Researcher: A leucine on a strand of the target, a bacterial DUF1376 domain-containing protein, lies against both helices of our 80-residue minibinder.

The target sequence is: MFRMDRFYLEAIVTLSAYLEYMKLDPQETELMGKWIVENGQTRADPICERIKWLTAHHLIKISISKQWGAWETLFQDPDDGRYWEQMYPQSERHGGGPPTLKHLSREQAKAKYGSDIE

The starting binder is: MNLNEPGPLRLYLWKEDGIYYIELEIAEGNTIGSEETRDARIALEALKEYAEIFLKIAGPSEEINETIEKMIKALEAEIQ

The two are predicted to dock like this:
């Protein structure tokens, strides 16, 4: 019974409102990206897009893992100084799987990434 | 990027040839999320997620909430 209806919702927003959504909330500790698979095709979910924006445009790259290289990369949020690790928990999949961005305490970051930590 | 420049935030839901499409975009051509599926349950999950993002960015309003509820009910009817 669902007609061929098309629903359309619009609001006029500022780029600052969009960026506030994209930036990390003080209460967040983990962003788990997901790939949506339909008919053999894979699309990144909104969390993947948010991680991509964060790592490319907002977070400051500090170091990469000696053991795994860029598969585990440490970032620091310039807004509040918190450390964040990008990793690929499903790395066995072709393409490395979707990314995850996880908060690390300063002590955790220092233990894993060494002397580059304040 | 221009932090003070206004732009459209848009949420779409439509069905064509048995396929549900849900899309959330900002400033024409910048997709925040997109879902294409024949499964109404997957479509409903995507719609709820994208509507929540829409409300976080745009803020709530009576008209926005009414439209979102209509979209949700339309998909729920497909599942029932």
């Amino acid at each position: 019974m669902f007609r061929m209806d098309r629903f359309y919702l619009e609001a006029i927003v500022t780029l600052s409102a969009y960026l506030e959504y994209m930036k990390l909330d003080p209460q967040e500790t983990e962003l788990m990206g997901k790939w949506i698979v339909e008919n053999g095709q894979t699309r990144a979910d909104p969390i993947c897009e948010r991680i991509k924006w964060l790592t490319a445009h907002h977070l400051i790259k500090i170091s990469i893992s000696k053991q795994w290289g860029a598969w585990e990369t440490l970032f620091q949020d310039p807004d509040d100084g918190r450390y964040w690790e990008q990793m690929y928990p499903q790395s066995e999949r072709h393409g490395g799987g979707p990314p995850t961005l996880k908060h690390l305490s300063r002590e955790q970051a220092k233990a894993k990434y060494g002397s580059d930590i304040e | 990027m221009n932090l003070n420049e206004p732009g459209p935030l848009r949420l779409y839901l439509w069905k064509e040839d048995g396929i549900y499409y849900i899309e959330l975009e900002i400033a024409e051509g910048n997709t925040i999320g997109s879902e294409e599926t024949r499964d109404a349950r997957i479509a409903l999950e995507a719609l709820k997620e994208y509507a929540e993002i829409f409300l976080k960015i745009a803020g709530p309003s009576e008209e926005i909430n009414e439209t979102i509820e209509k979209m949700i009910k339309a998909l729920e009817a497909e599942i029932q």

Modeller: That is target L9, and the binder's first strand pairs with the strand carrying it. All structures and binding effects here are computed estimates that await experimental confirmation. Each trial is compared with the reference, the best design so far.

Researcher: Do the binder substitutions I32V, I53E and M71K together strengthen or weaken the complex?

Modeller: They are predicted to weaken it greatly. In the reference, I32 touches target Y18, I53 target Y21 and P46, and M71 target F7. The variant has no reliable placement. Putting charges against nonpolar surfaces may be costly, but no substitution can be blamed alone.

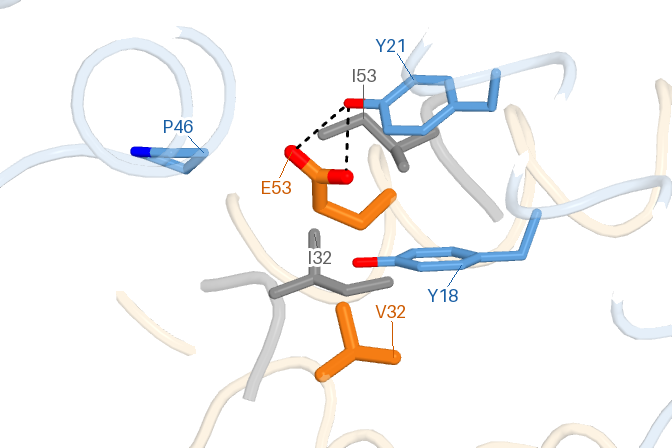
I32V and I53E near target Y18, Y21 and P46, with old side chains gray, new ones orange and target residues blue. Throughout, dashed lines are the polar contacts of just the one model drawn; the description keeps to bonds found in a majority of the models.

Researcher: Does E5N, in the opening loop, do anything to binding?

Modeller: Not really; the prediction is neutral. E5 only grazes target V13, T14 and L15, and asparagine makes no lasting contact. Elsewhere, the salt bridge to target R43 passes from binder E35 to E36.

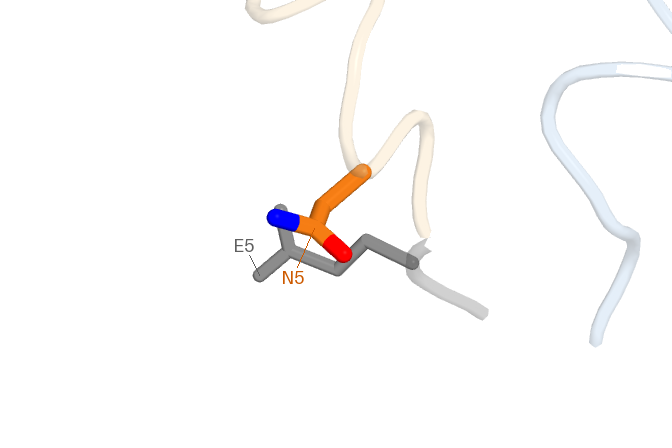
E5N, with no target residue close enough to draw.

Researcher: Might T67M, in the second helix, be expected to bind more poorly?

Modeller: No; binding should be similar. Threonine and methionine both rest against target L9, so the longer side chain finds no new partner.

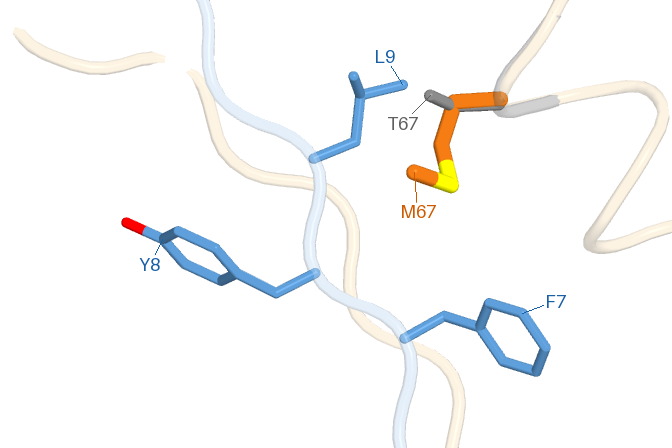
T67M beside target F7, Y8 and L9.

Researcher: Does R38F, in a loop, strengthen or weaken the complex?

Modeller: Neither, in the prediction. The arginine hardly reaches target E38. Phenylalanine hydrogen-bonds to that residue through the backbone, while binder E36 loses its backbone bond to target R43.

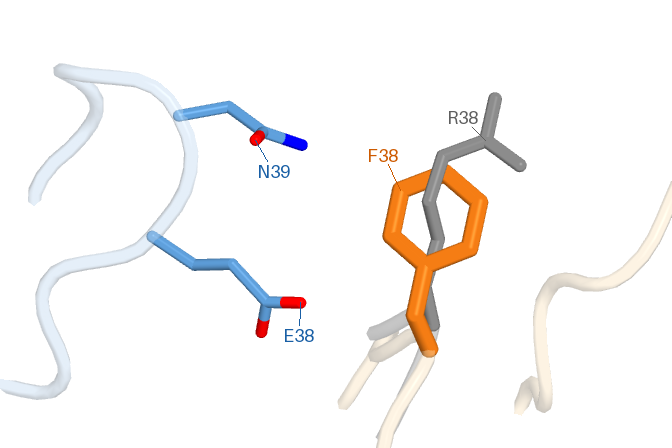
R38F beside target E38 and N39.

Researcher: Do L3I, I53L and F54V together affect binding?

Modeller: Yes, predicted binding is far weaker. In the reference, L3 makes a backbone bond with target S16, while in the first helix I53 meets target Y21 and P46 and F54 covers target L9, E10 and A11. The variant cannot be placed with confidence. Losing the large ring is a plausible cause, though it isn't tested alone.

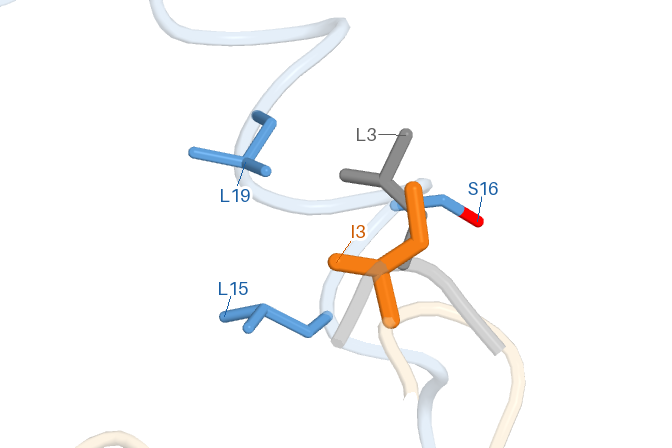
L3I near target L15, S16 and L19.

Researcher: Might E36R, on the third strand, bind more poorly?

Modeller: Yes, poorer binding is expected. The backbone bond to target R43 gives way to two positive charges close together, and binder E35 loses its salt bridge to R43. Repulsion probably contributes, and a new contact between binder K56 and target Y21 doesn't compensate.

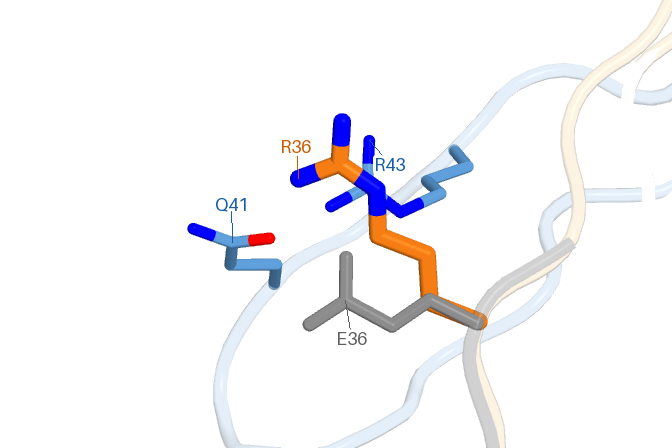
E36R beside target Q41 and R43.

Researcher: Does R38I strengthen or weaken the complex?

Modeller: It is predicted to do neither. Like phenylalanine, isoleucine gains a backbone hydrogen bond to target E38, which needs no particular side chain.

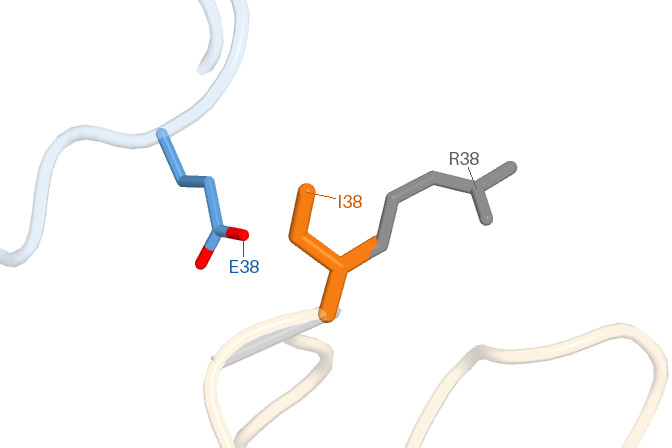
R38I beside target E38.

Researcher: Does P8V, on the first strand, change binding at all?

Modeller: Not really; it is computed to be neutral. Valine generally suits strands better than proline, but both simply lie against target E10.

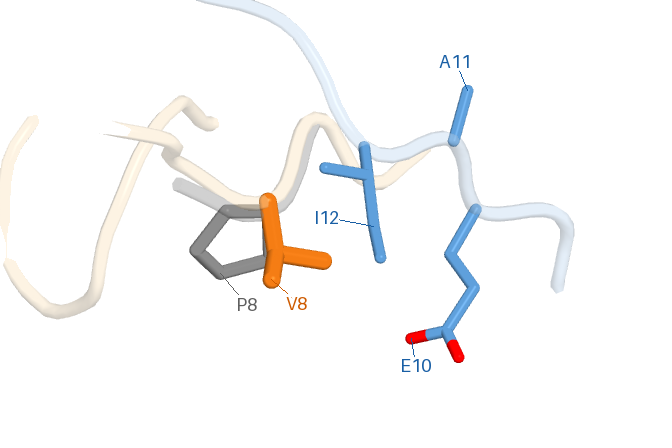
P8V beside target E10, A11 and I12.

Researcher: Might I64W, in the second helix, bind more poorly?

Modeller: No; similar binding is expected. Tryptophan keeps the isoleucine's contact with target L9 and also reaches target A11. There seems to be room for bulk, but little reward.

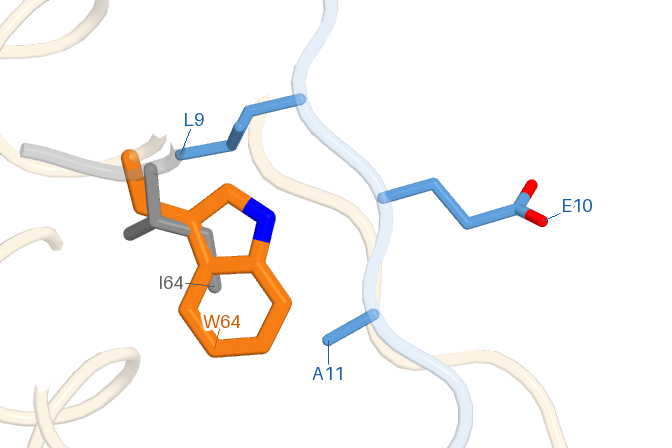
I64W beside target L9, E10 and A11.

Researcher: Does E36M strengthen or weaken the complex?

Modeller: It weakens it, by prediction. The backbone bond shifts from target R43 to target E38. Binder S34 picks up R43, but E35 loses its salt bridge, T37 its bond to target E38, and I32 its contact with target Y18. Methionine is uncharged, so repulsion can't explain both substitutions at 36. More likely, the glutamate helps hold this strand near R43.

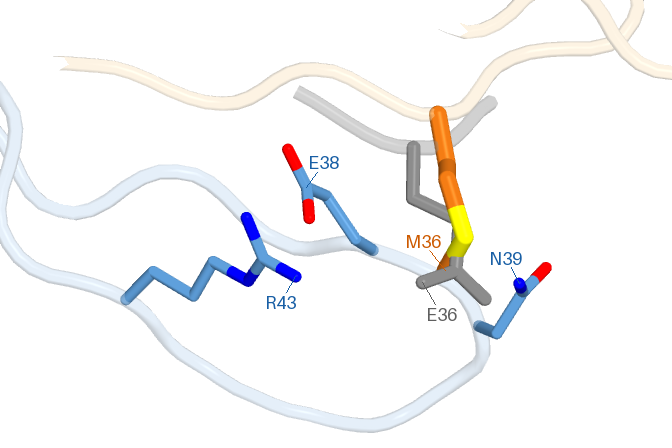
E36M near target E38, N39 and R43.

Researcher: Does I32L, also on the third strand, do anything to binding?

Modeller: Yes, it is predicted to strengthen it, and this becomes the reference. Isoleucine rests on target Y18, whereas leucine only brushes target Y18, M22, P46 and E49. Binder I57 also loses Y18, and E36 its bond to target R43. These contacts don't explain the gain.

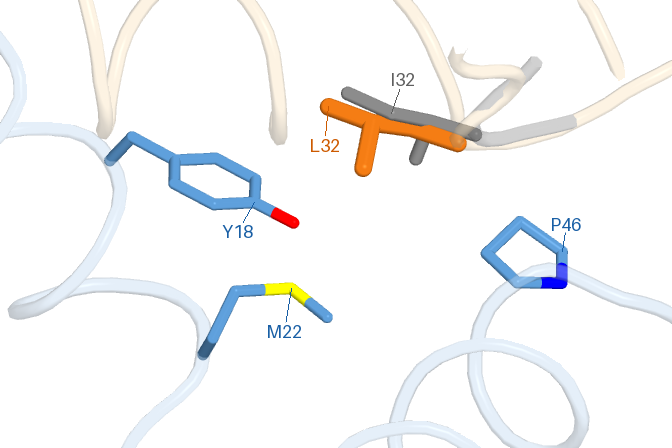
I32L among target Y18, M22 and P46.

Researcher: Might E5D, P6F and R10Y together bind more poorly?

Modeller: No; they should bind better, and all are carried forward. Positions 5 and 6 go from glancing contacts to real ones: D5 meets target I12, and F6 makes a backbone bond with target V13 while covering target T14, L15 and Y18. Y10 still lies against target E10 but gives up the arginine's salt bridge and its contacts with target Y8. This trial can't divide the credit.

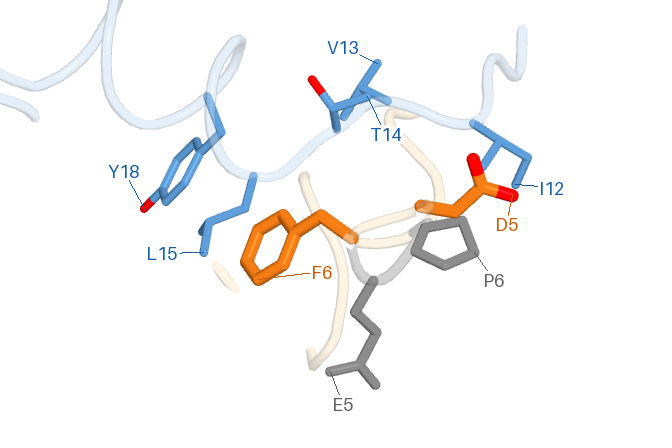
P6F and E5D along target I12, V13, T14, L15 and Y18.

Researcher: Does the reversion F6P strengthen or weaken the complex?

Modeller: It is predicted to weaken it, so F6 does matter in this reference. Proline keeps target T14 and L15 but loses Y18 and the backbone bond to V13, and binder D5 and P8 leave target I12. Having neither an aromatic ring nor an amide hydrogen, proline probably suits this strand end less well.

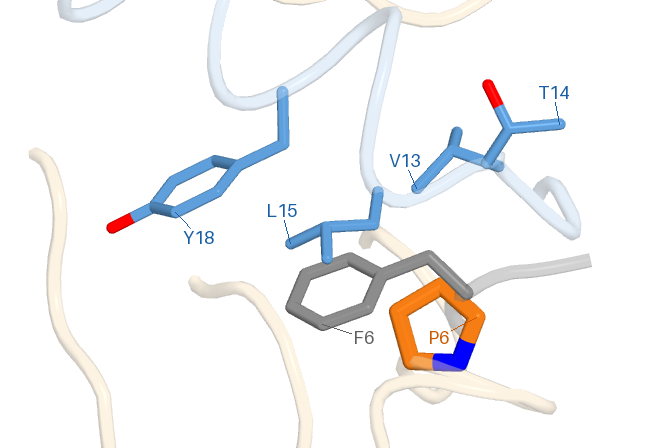
F6P beside target V13, T14, L15 and Y18.

Researcher: Does R38K affect binding at all?

Modeller: Not really; the modelled effect is neutral. Arginine's faint contact with target E38 disappears, and lysine forms no stable one. Aromatic, aliphatic and basic side chains all fare alike here.

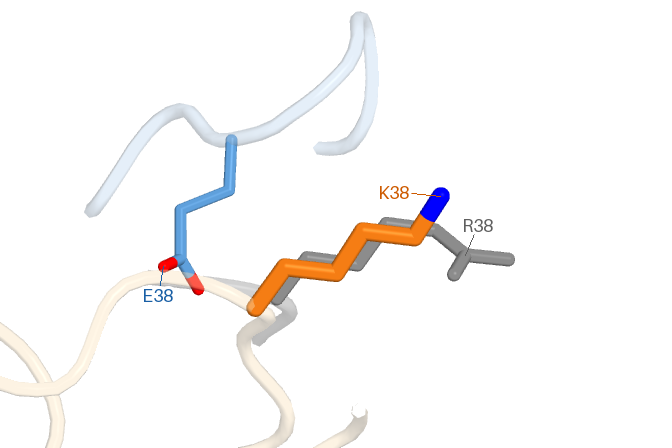
R38K near target E38.

Researcher: Might L11F, L32M and I68L together bind more poorly?

Modeller: Yes, far poorer binding is expected. In the reference, L11 pairs by backbone with target L9, I68 touches that same leucine, and L32 now rests on target M22. No dependable complex emerges for the variant. Crowding around L9 is possible, but the effects can't be separated.

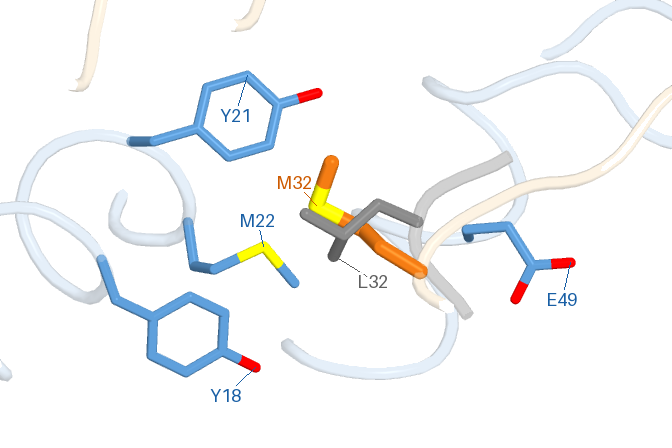
L32M, overlaid on the earlier design's pose, near target Y18, Y21, M22 and E49.

Researcher: Does E35Y, on the third strand, strengthen or weaken the complex?

Modeller: Neither, as computed. Tyrosine removes a negative charge close to target E38 and lies against target I36. That looks helpful chemically, so the contacts leave the lack of gain unexplained.

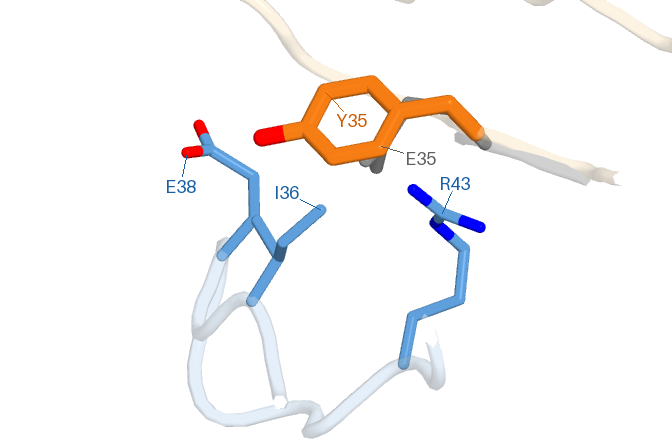
E35Y near target I36, E38 and R43.

Researcher: Does P8A do anything to binding?

Modeller: Not really; it is predicted to be neutral. Alanine keeps target E10 and loses I12, while binder L11 and M71 gain contact with target L9. As with valine, proline seems dispensable here.

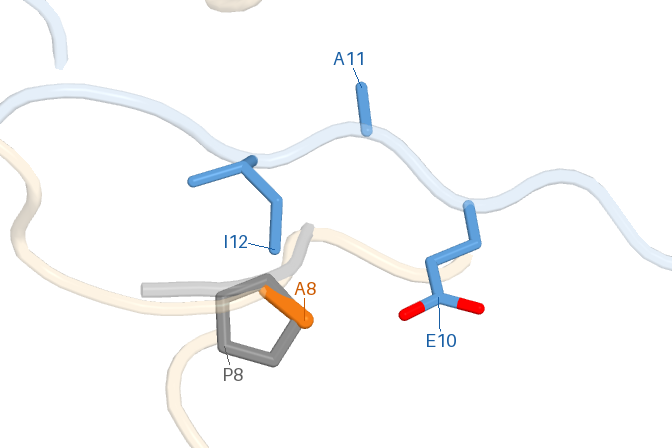
P8A beside target E10, A11 and I12.

Researcher: Might G7L, on the first strand, bind more poorly?

Modeller: No; it should bind better, and it becomes the reference. Leucine keeps glycine's backbone bond with target V13 and adds a side chain against target L15 and Y18, probably covering nonpolar surface that glycine cannot. The neighbours rearrange: binder M1 reaches target L15 and L3 bonds with target S16, while D5 leaves target I12 and F6 gives up target V13 and L15.

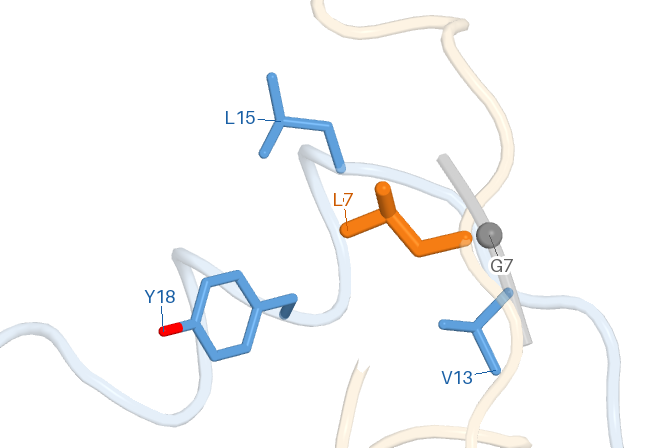
G7L beside target V13, L15 and Y18.

Researcher: Do F6K, L11V and E36K together strengthen or weaken the complex?

Modeller: They weaken it in the prediction. K6 keeps target I12 but loses T14. V11 preserves the backbone pairing and contact with target L9, though binder I64 loses L9 and Y10 loses target Y8. K36 retains its backbone bond to target R43 but brings a like charge close. That echoes E36R without singling out the lysine.

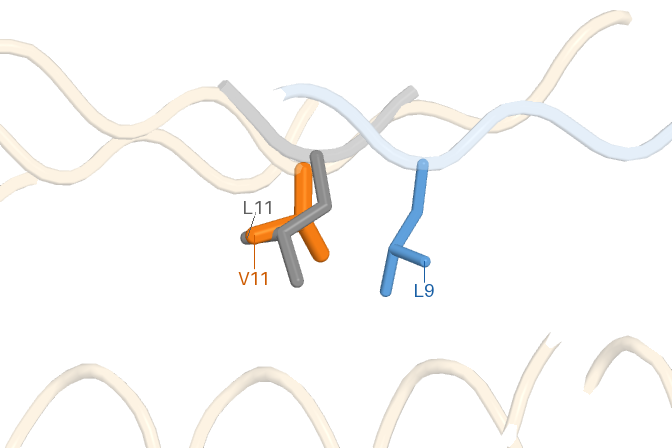
L11V beside target L9.

Researcher: Which design is best overall?

Modeller: The one carrying E5D, P6F, G7L, R10Y and I32L. It is predicted to bind far better than the start, with a confidently modelled interface.

Its sequence is: MNLNDFLPLYLYLWKEDGIYYIELEIAEGNTLGSEETRDARIALEALKEYAEIFLKIAGPSEEINETIEKMIKALEAEIQ

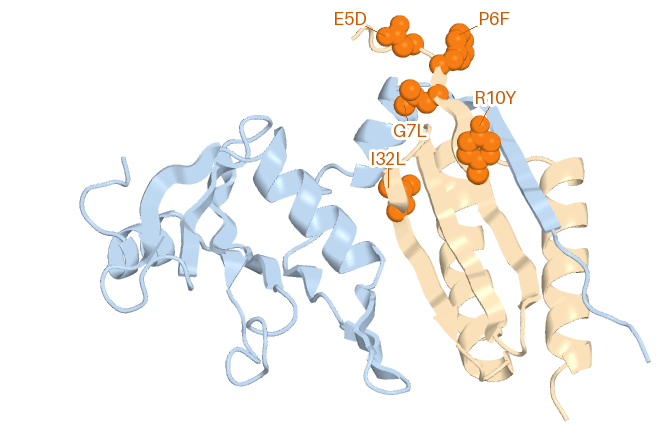
The final complex, with the target pale blue, the binder pale orange and side chains that differ from the start as orange spheres.

Researcher: What does this target want from a binder?

Modeller: The predictions favor a strand paired along its own, with binder positions 7, 9, 11 and 13 making backbone bonds to target V13, A11, L9 and F7. At the start of that strand, they favor phenylalanine over proline at 6, and leucine over glycine at 7 to cover target L15 and Y18.

Nonpolar side chains complete the modelled interface: binder L11, F54, I64 and I68 around target L9, I53 and I57 against target Y21, and M71 against target F7. Every combination that alters 53, 54, 68 or 71 fares far worse, so those deserve caution, although none is tested alone. The predictions also prefer leucine to isoleucine at 32, near target M22, and glutamate at 36, beside target R43.

Binder positions 8, 35, 38, 64 and 67 tolerate the substitutions tried, without gain. What the predictions disfavor is proline at 6, and replacing the acid at 36 with either a positive or a nonpolar side chain.